# Mutating an antibody Fv against a TusA family sulfurtransferase

Target, a sulfurtransferase TusA family protein: MTSSSPSSSPPTSSSPGDELDIRGEVCPFTFVRTKLALESLPMGSVLRVITDHEPASRNIPRSATEWGQEVVAVAPLSPGIWAIDLRKRVR

Starting Fv: VH: EVQLVESGGSVVQPGRALRLSCAASGITFDYTLHYWVRQAPGKGLEWLGVIIVGTGTTYYADSVKGRFTISRDNSKNTLYLQMNSLRIEDTAVYYCAKLGGDDGSYTTGLDVWGQGTTVTVSS VL: QSVLTQPRSVSGSPGQSVTISCTGTSSDAAGRRLVSWYQQHPGKAPKFMIYDADKRDSGVPDRFSGSKSGNTASLIISGLQAEDEADYYCSSSISSRTYVFGGGTQLTVL

The predicted pose of the binder on its target:
């Protein structure tokens, strides 16, 4: 006879545990700030980046991918504001 | 070729105002960050403020906040430093400079500098 | 509050190597990866030399190099020449809202 546990949830939650608000920043500082914040997090963490700089909604995902990190989502939050969710995959 | 040329430096009395200009050439004023930096005689470089030319947003060092204002005239490709309530310690060579990496590079260095313009505040 | 500390002066003889340090606080260690270096001769504007801690600007001789470790960035000048006698500044910024220079280092070539 085996006693099975209830089904397990995914190990990560649906909302990011860490958020970086970089509204008011422009390139290159949008990615500079993102890189520094993600580097400080444990492997597998998800960072949500909030920006009001439209080029960053393209440049941050591109640069994160080239760096070897995972782009989880890029979505508008409201007019002129984007959220970019990045998962740390490399150090 | 990118060039920056400062002008408007002079000898003025304390309490007076002075406007410096920085004429830019060979550069597009989109999302470019331009800086004002000064150097008092025998002293190091001091950051004064920045303008994000595309939006007109400005930030200032605490030492000059409230007295100095950075502005732009895009039709003349020119930036300005308005200096009010000048003090003897504002005596310096004033430089304008631009942030490098004009197409999405990660550099945060000031790659082009003007020759400087000298402000002397004395009674 | 970011502060970049440089030695006030360094010296070396022609042909030797010198190192100029630029040290921030431990909380500012990540910013050391984005250090720039400038050379300034008397009466002249600063000249952009090194960016991103270790990359040379175009036309800068390869005897100028940069490195970083922890809270410290370093400018290394090998094969020292008389014309290298100048003031050297580091700088760093991680935000469009501020910019920080080190206090400067006077290099004397003996």
């Amino acid at each position: 006879m085996t006693s099975s546990s209830p089904s397990s949830s995914p190990p990560t939650s649906s909302s990011p545990g860490d958020e970086l608000d970089i509204r008011g920043e422009v390139c290159p500082f949008t990615f500079v700030r993102t890189k520094l914040a993600l580097e400080s997090l444990p492997m597998g963490s998800v960072l949500r980046v909030i920006t009001d700089h439209e080029p960053a909604s393209r440049n941050i995902p591109r640069s994160a991918t080239e760096w070897g990190q995972e782009v989880v989502a890029v979505a508008p939050l409201s007019p002129g504001i984007w959220a970019i969710d990045l998962r740390k995959r490399v150090r | 070729e990118v060039q920056l040329v400062e002008s408007g430096g002079s000898v003025v009395q304390p309490g007076r105002a002075l406007r410096l200009s920085c004429a830019a050439s060979g550069i597009t004023f989109d999302y470019t960050l331009h800086y004002w930096v000064r150097q008092a005689p025998g002293k190091g470089l001091e950051w004064l403020g920045v303008i994000i030319v595309g939006t007109g947003t400005t930030y200032y060092a605490d030492s000059v906040k409230g007295r100095f204002t950075i502005s732009r005239d895009n039709s003349k490709n020119t930036l300005y430093l308005q200096m009010n309530s000048l003090r003897i310690e504002d005596t310096a060579v004033y430089y304008c400079a631009k942030l490098g990496g004009d197409d999405g590079s990660y550099t945060t260095g000031l790659d082009v500098w003007g020759q400087g313009t000298t402000v002397t505040v004395s009674s | 509050q970011s502060v970049l500390t440089q030695p006030r002066s360094v010296s070396g003889s022609p042909g030797q190597s010198v190192t100029i340090s630029c040290t921030g606080t431990s909380s500012d260690a990540a910013g050391r990866r984005l250090v720039s270096w400038y050379q300034q001769h008397p009466g002249k504007a600063p000249k952009f030399m090194i960016y991103d801690a270790d990359k040379r600007d175009s036309g800068v001789p390869d005897r100028f190099s940069g490195s970083k470790s922890g809270n410290t960035a370093s400018l290394i000048i090998s094969g020292l020449q008389a014309e290298d006698e100048a003031d050297y500044y580091c700088s760093s910024s991680i935000s469009s809202r501020t910019y920080v220079f080190g206090g400067g280092t006077q290099l004397t070539v003996l």

The site spans the target's Arg23–Cys27 loop, the helical stretch from Pro28 to Glu39, and a neighbouring patch including His53, Pro55, Asn59 and Ser63. Every structure and outcome here is computed, with nothing measured experimentally.

Numbering is sequential along each chain. Binder residues are marked VH or VL, and each trial mutates the baseline, the best design so far.

## VL Arg33Glu and Leu34Phe

Q: How do VL Arg33Glu and Leu34Phe, in CDR-L1, compare with the starting baseline?

A: The pair probably outperforms it and is carried forward. VL Arg33 formed a salt bridge with target Glu39 but sat near positive Lys35; glutamate instead has Glu39 as a like-charged neighbour. VL Phe34 keeps leucine's contact with target Val32 and also reaches Leu36. Broader hydrophobic packing may help, but neither mutation is tested alone.

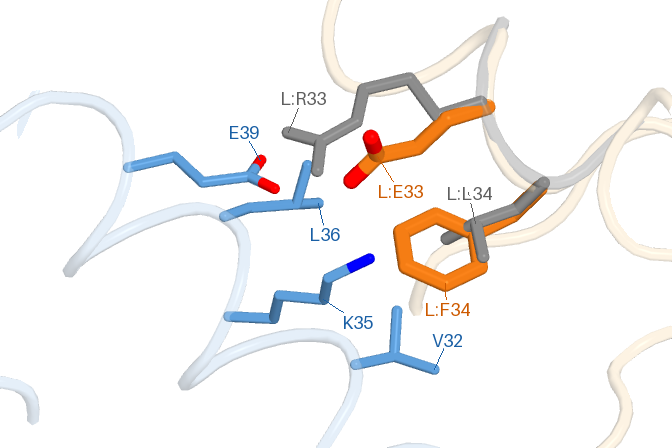
VL Arg33Glu and Leu34Phe beside target Val32, Lys35, Leu36 and Glu39, with old side chains gray, new ones orange and target residues blue. The close-ups each come from a single predicted structure, whose polar contacts are dashed; a bond that most other predictions lack is treated as absent in the text.

## VL Ser93Ile

Q: Does VL Ser93Ile, in CDR-L3, damage the interface?

A: Yes, predicted binding suffers greatly. Serine rests against target Phe29, whereas the variant cannot be placed reliably. A bulkier, branched side chain may not fit here.

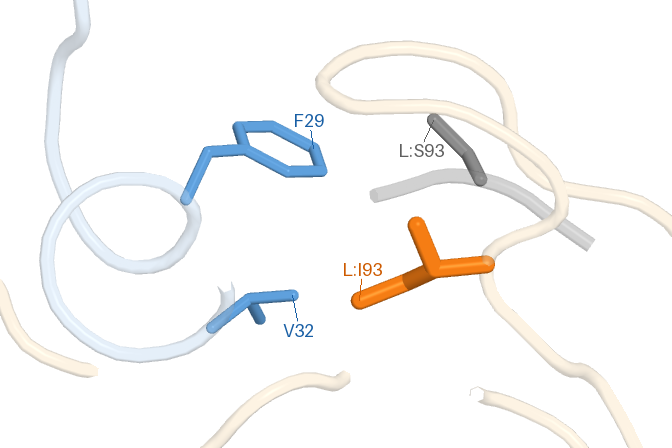
VL Ser93Ile with target Phe29 and Val32.

## VL Ile94Glu

Q: If built, would VL Ile94Glu, in CDR-L3, beat the baseline?

A: Probably not; it would fall short. Isoleucine covers target Val32 and Leu36, while glutamate keeps only Leu36. VL Phe34 gains contact with target Lys35, but VL Ser95 loses its hydrogen bond to target Glu25. A charge seems ill suited to this hydrophobic patch.

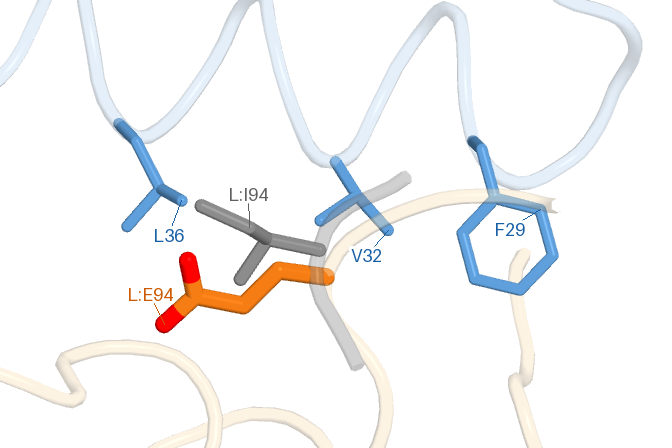
VL Ile94Glu with target Phe29, Val32 and Leu36.

## VL Arg97Leu

Q: Is VL Arg97Leu, in CDR-L3, worth pursuing?

A: No, it is predicted to bind worse. Leucine removes a positive charge near target Arg33 but finds no lasting contact, and the bond from VL Ser95 to target Glu25 disappears. Arginine may help position this loop near the acidic Glu25.

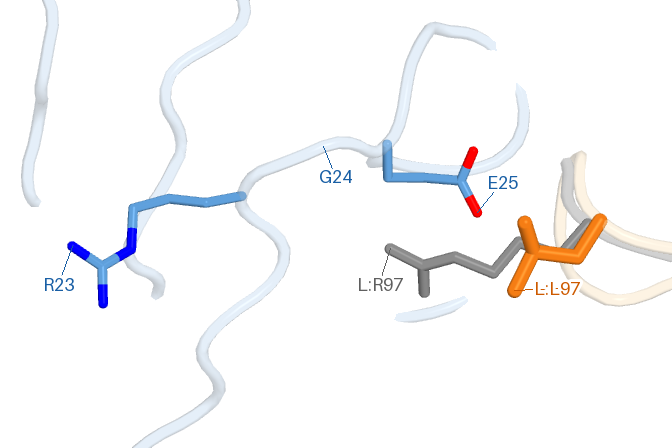
VL Arg97Leu with target Arg23, Gly24 and Glu25.

## VL Ala30Val

Q: Does VL Ala30Val, in CDR-L1, enhance predicted affinity?

A: No, it is comparable, so alanine stays. Alanine touches target Leu36, while valine makes no consistent contact, suggesting that this interaction contributes little.

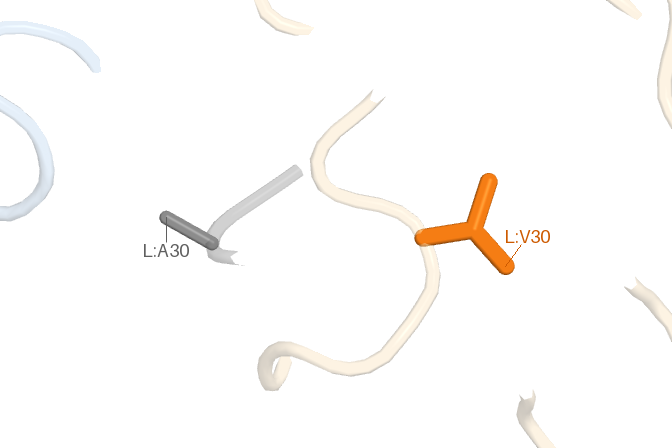
VL Ala30Val, with no target residue near enough to draw.

## VH Leu33Trp

Q: VH Leu33Trp, in CDR-H1: keep or toss?

A: Toss; modelled binding worsens sharply. Leucine nestles against target Val26 and Phe29, but tryptophan yields no trustworthy arrangement of the complex. Its double ring is probably too large.

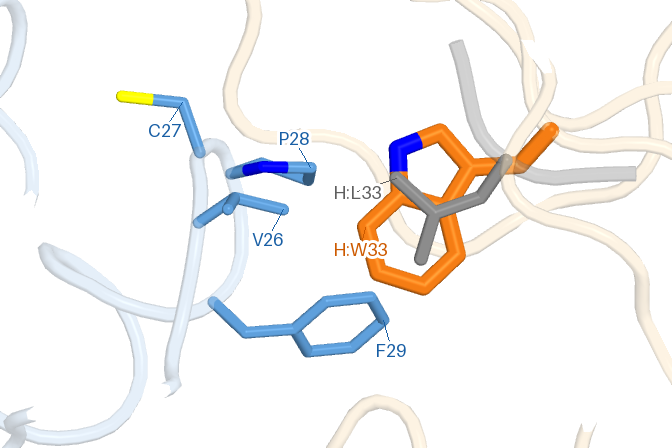
VH Leu33Trp with target Val26, Cys27, Pro28 and Phe29.

## VH Gly104Pro

Q: How does VH Gly104Pro, in CDR-H3, compare with the baseline?

A: It probably matches it and is not adopted. Glycine grazes target Arg62, and proline brushes both Asn59 and Arg62. This peripheral position appears to tolerate a stiffer backbone without benefiting.

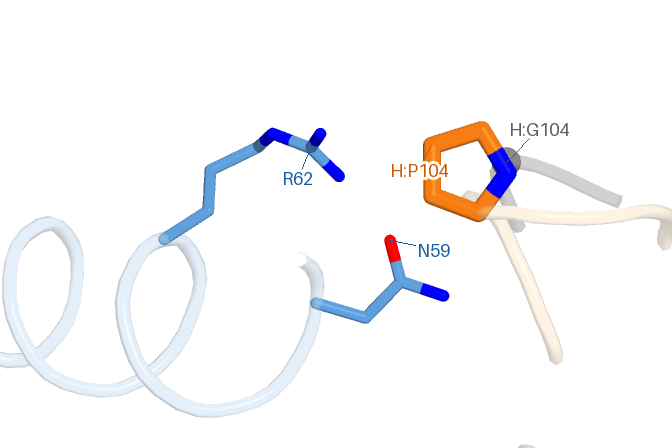
VH Gly104Pro with target Asn59 and Arg62.

## VL Arg97Tyr

Q: Does VL Arg97Tyr, in CDR-L3, harm the interface?

A: Yes, binding likely suffers badly. The baseline's arginine lies near target Arg33; with tyrosine, the binding mode becomes uncertain. Both uncharged replacements fare worse, hinting that the charge matters, and a rigid ring may add crowding.

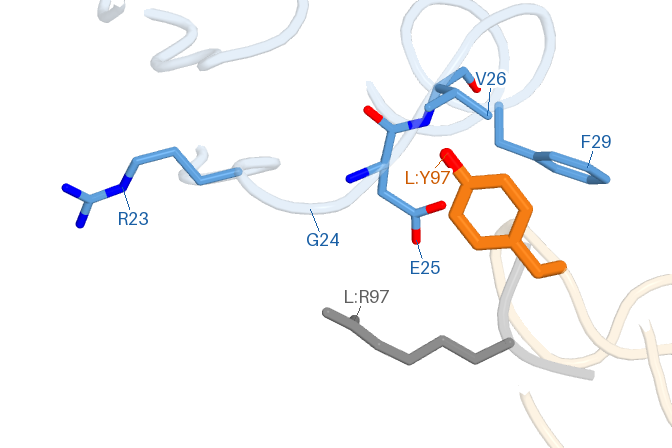
VL Arg97Tyr, overlaid on the earlier pose, with target Arg23, Gly24, Glu25, Val26 and Phe29.

## VH Thr108Ser

Q: Would VH Thr108Ser, in CDR-H3, beat the baseline?

A: Probably not; it is expected to bind worse. Threonine presses against target Phe29, which serine only skims. The missing methyl group plausibly supplied that packing.

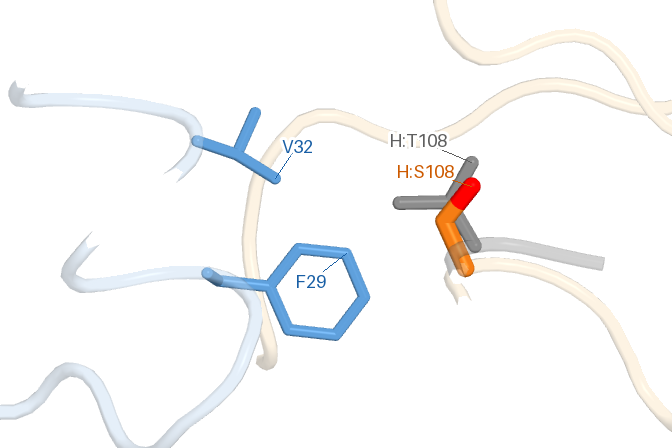
VH Thr108Ser with target Phe29 and Val32.

## VL Glu33Asn and Ser95Phe

Q: Are VL Glu33Asn in CDR-L1 and Ser95Phe in CDR-L3 worth pursuing together?

A: No, predicted binding is far worse. Asparagine removes the like-charge pairing with target Glu39 and hardly touches it. Phenylalanine trades serine's hydrogen bond to target Glu25 for packing against target Arg33. Losing that bond may be costly, though the two effects cannot be separated.

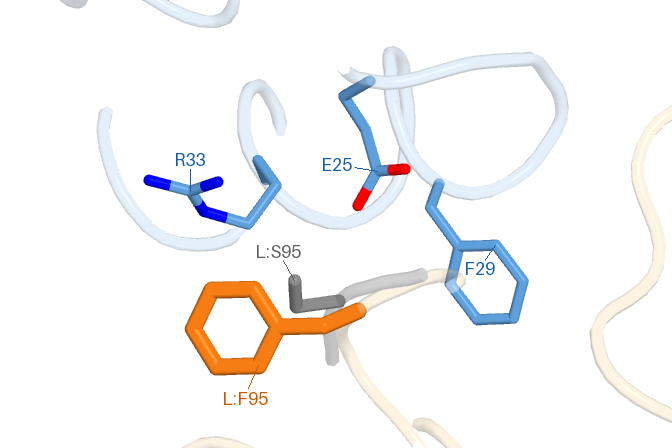
VL Ser95Phe with target Glu25, Phe29 and Arg33.

## VL Ser96Val

Q: Does VL Ser96Val, in CDR-L3, enhance predicted affinity?

A: Yes, and it joins the baseline. Serine touches target Phe29 and hydrogen-bonds to Glu25 through both backbone and side chain. Valine keeps the backbone bond and packs against Glu25, Val26 and Phe29. The added nonpolar contact apparently outweighs the lost hydroxyl.

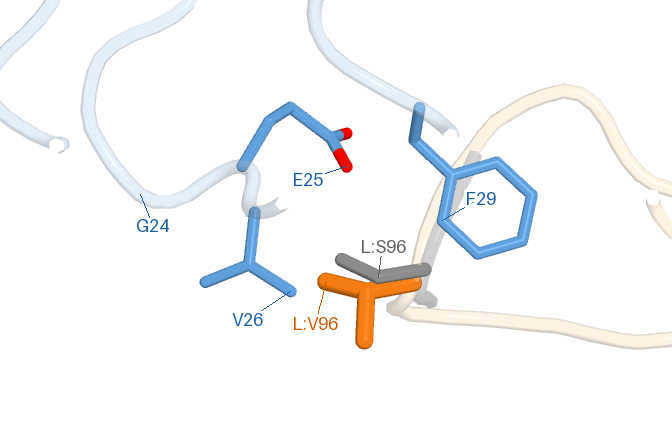
VL Ser96Val with target Gly24, Glu25, Val26 and Phe29.

## VH Tyr106Phe

Q: VH Tyr106Phe, in CDR-H3: keep or toss?

A: Either; predicted binding is about the same, and tyrosine stays. Both rings lie against target Phe31 and Ser63. Only tyrosine hydrogen-bonds to Ser63, so that bond seems dispensable.

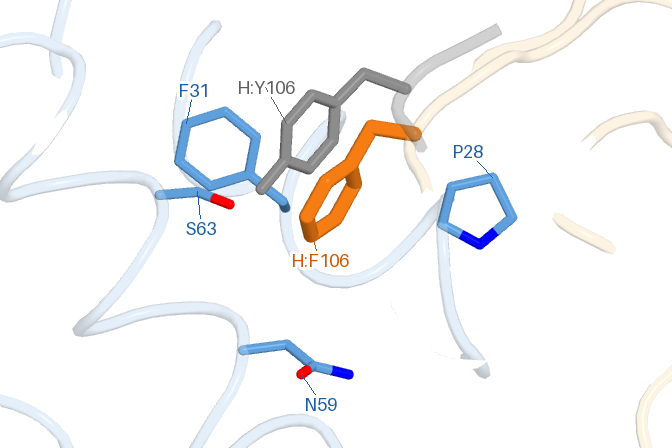
VH Tyr106Phe with target Pro28, Phe31, Asn59 and Ser63.

## VH Tyr106Gln

Q: How does VH Tyr106Gln, in CDR-H3, measure up to the baseline?

A: It is probably level, so the baseline stands. Glutamine leaves target Phe31 and Ser63 for Pro28. Meanwhile, VL Arg97 gains a hydrogen bond to the backbone of target Arg23, and VH Tyr31 loses contact with target His53. These shifts may cancel; the ring itself seems optional.

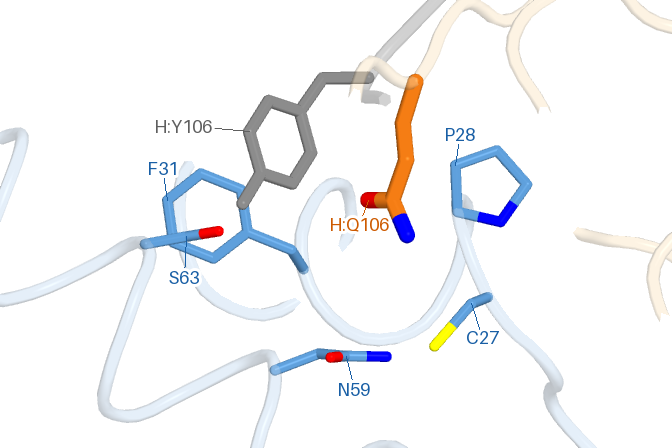
VH Tyr106Gln with target Pro28, Phe31, Asn59 and Ser63.

## VH Leu99Ile

Q: Does VH Leu99Ile, in CDR-H3, damage the interface?

A: No, it likely benefits binding and enters the baseline. Both isomers contact target Pro28 and Phe29, and VL Val96 loses its contact with target Val26. The contacts do not explain the gain, though isoleucine's branching might fit more snugly.

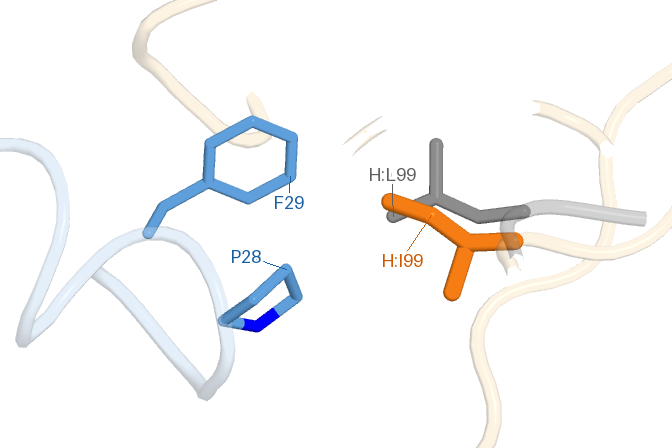
VH Leu99Ile with target Pro28 and Phe29.

## VH Tyr31Glu and Tyr106Pro

Q: Would VH Tyr31Glu in CDR-H1, with Tyr106Pro in CDR-H3, beat the baseline?

A: Probably not; the pair would fall short. VH Tyr31 lies against target His53 and Pro55, and glutamate holds neither. Proline preserves contact with target Phe31, while VL Val96 regains target Val26. Suspicion falls on the lost packing, but this trial cannot apportion blame.

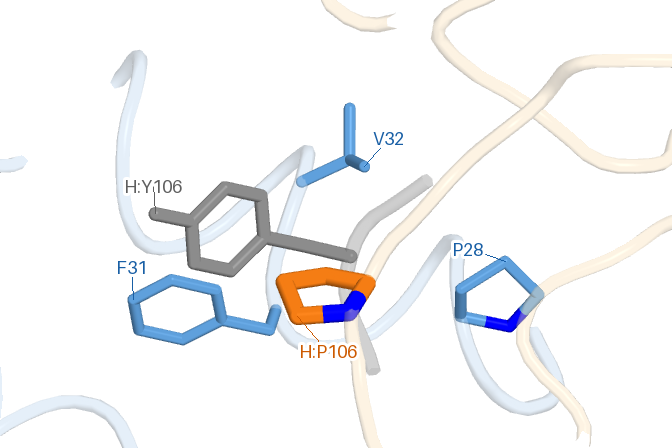
VH Tyr106Pro with target Pro28, Phe31 and Val32.

## VH Leu33Val and VL Glu33Trp

Q: Are VH Leu33Val in CDR-H1 and VL Glu33Trp in CDR-L1 worth pursuing together?

A: No, computed binding is much worse. Shorter than leucine, valine loses target Phe29 and scarcely reaches Val26. Tryptophan forfeits the salt bridge that VL Glu33 makes with target Lys35 in this baseline, and only grazes Leu36. VH Tyr31 also loses target His53 and Pro55. New contacts, from VH Thr108 to target Val32 and VL Val96 to target Val26, apparently cannot compensate. Either mutation could be responsible.

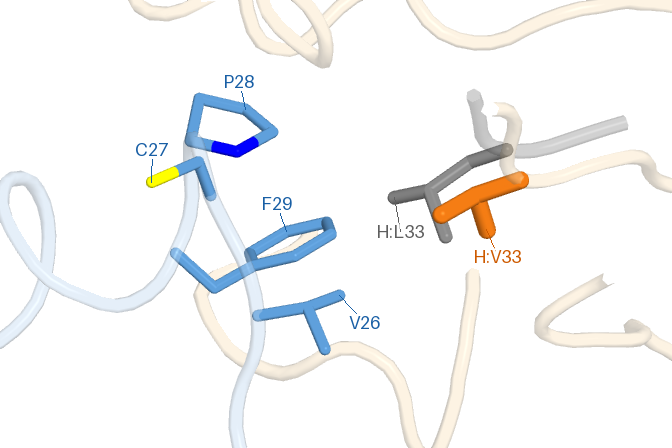
VH Leu33Val with target Val26, Cys27, Pro28 and Phe29.

## VH Tyr31Glu

Q: Does VH Tyr31Glu alone, in CDR-H1, enhance predicted affinity?

A: No, it diminishes it. Contact with target His53 and Pro55 again vanishes, although VL Val96 regains target Val26. Tyrosine's flat face probably suits those rings better than a carboxylate does. This mutation could account for the earlier setback alongside VH Tyr106Pro.

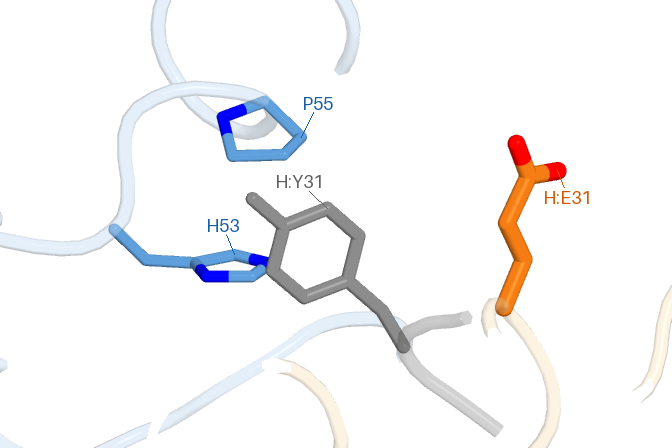
VH Tyr31Glu with target His53 and Pro55.

## The resulting design

The best design carries VL Arg33Glu, Leu34Phe and Ser96Val, plus VH Leu99Ile. It is predicted to bind far better than the start, with a confidently modelled interface.

Final Fv: VH: EVQLVESGGSVVQPGRALRLSCAASGITFDYTLHYWVRQAPGKGLEWLGVIIVGTGTTYYADSVKGRFTISRDNSKNTLYLQMNSLRIEDTAVYYCAKIGGDDGSYTTGLDVWGQGTTVTVSS VL: QSVLTQPRSVSGSPGQSVTISCTGTSSDAAGREFVSWYQQHPGKAPKFMIYDADKRDSGVPDRFSGSKSGNTASLIISGLQAEDEADYYCSSSISVRTYVFGGGTQLTVL

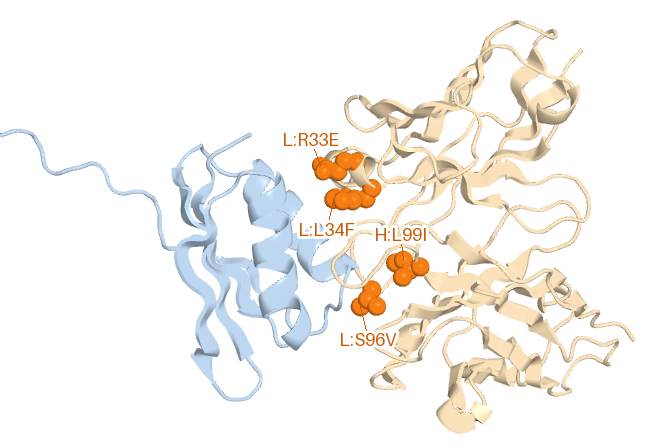
The final complex, with the target pale blue, the binder pale orange and mutated side chains as orange spheres.

## What this target wants

The predictions favor closely fitted, largely nonpolar packing around target Val26, Pro28 and Phe29, supplied by VH Leu33, Ile52, Ile99 and Thr108, with VL Val96 and a small VL Ser93. They also favor hydrophobic cover for target Val32 and Leu36, from VL Phe34 and Ile94, and the VH Tyr31 ring against target His53 and Pro55.

Polar contacts centre on target Glu25, which in the final model hydrogen-bonds with VL Ser95 and the VL Val96 backbone and forms a salt bridge with VL Arg97. VL Glu33 pairs with target Lys35, though its individual value is untested.

The predictions argue against bulk at VL 93 or VH 33, glutamate at VL 94 or VH 31, trimming VH Thr108, and leucine or tyrosine at VL 97. VL 30, VH 104 and VH 106 look more forgiving.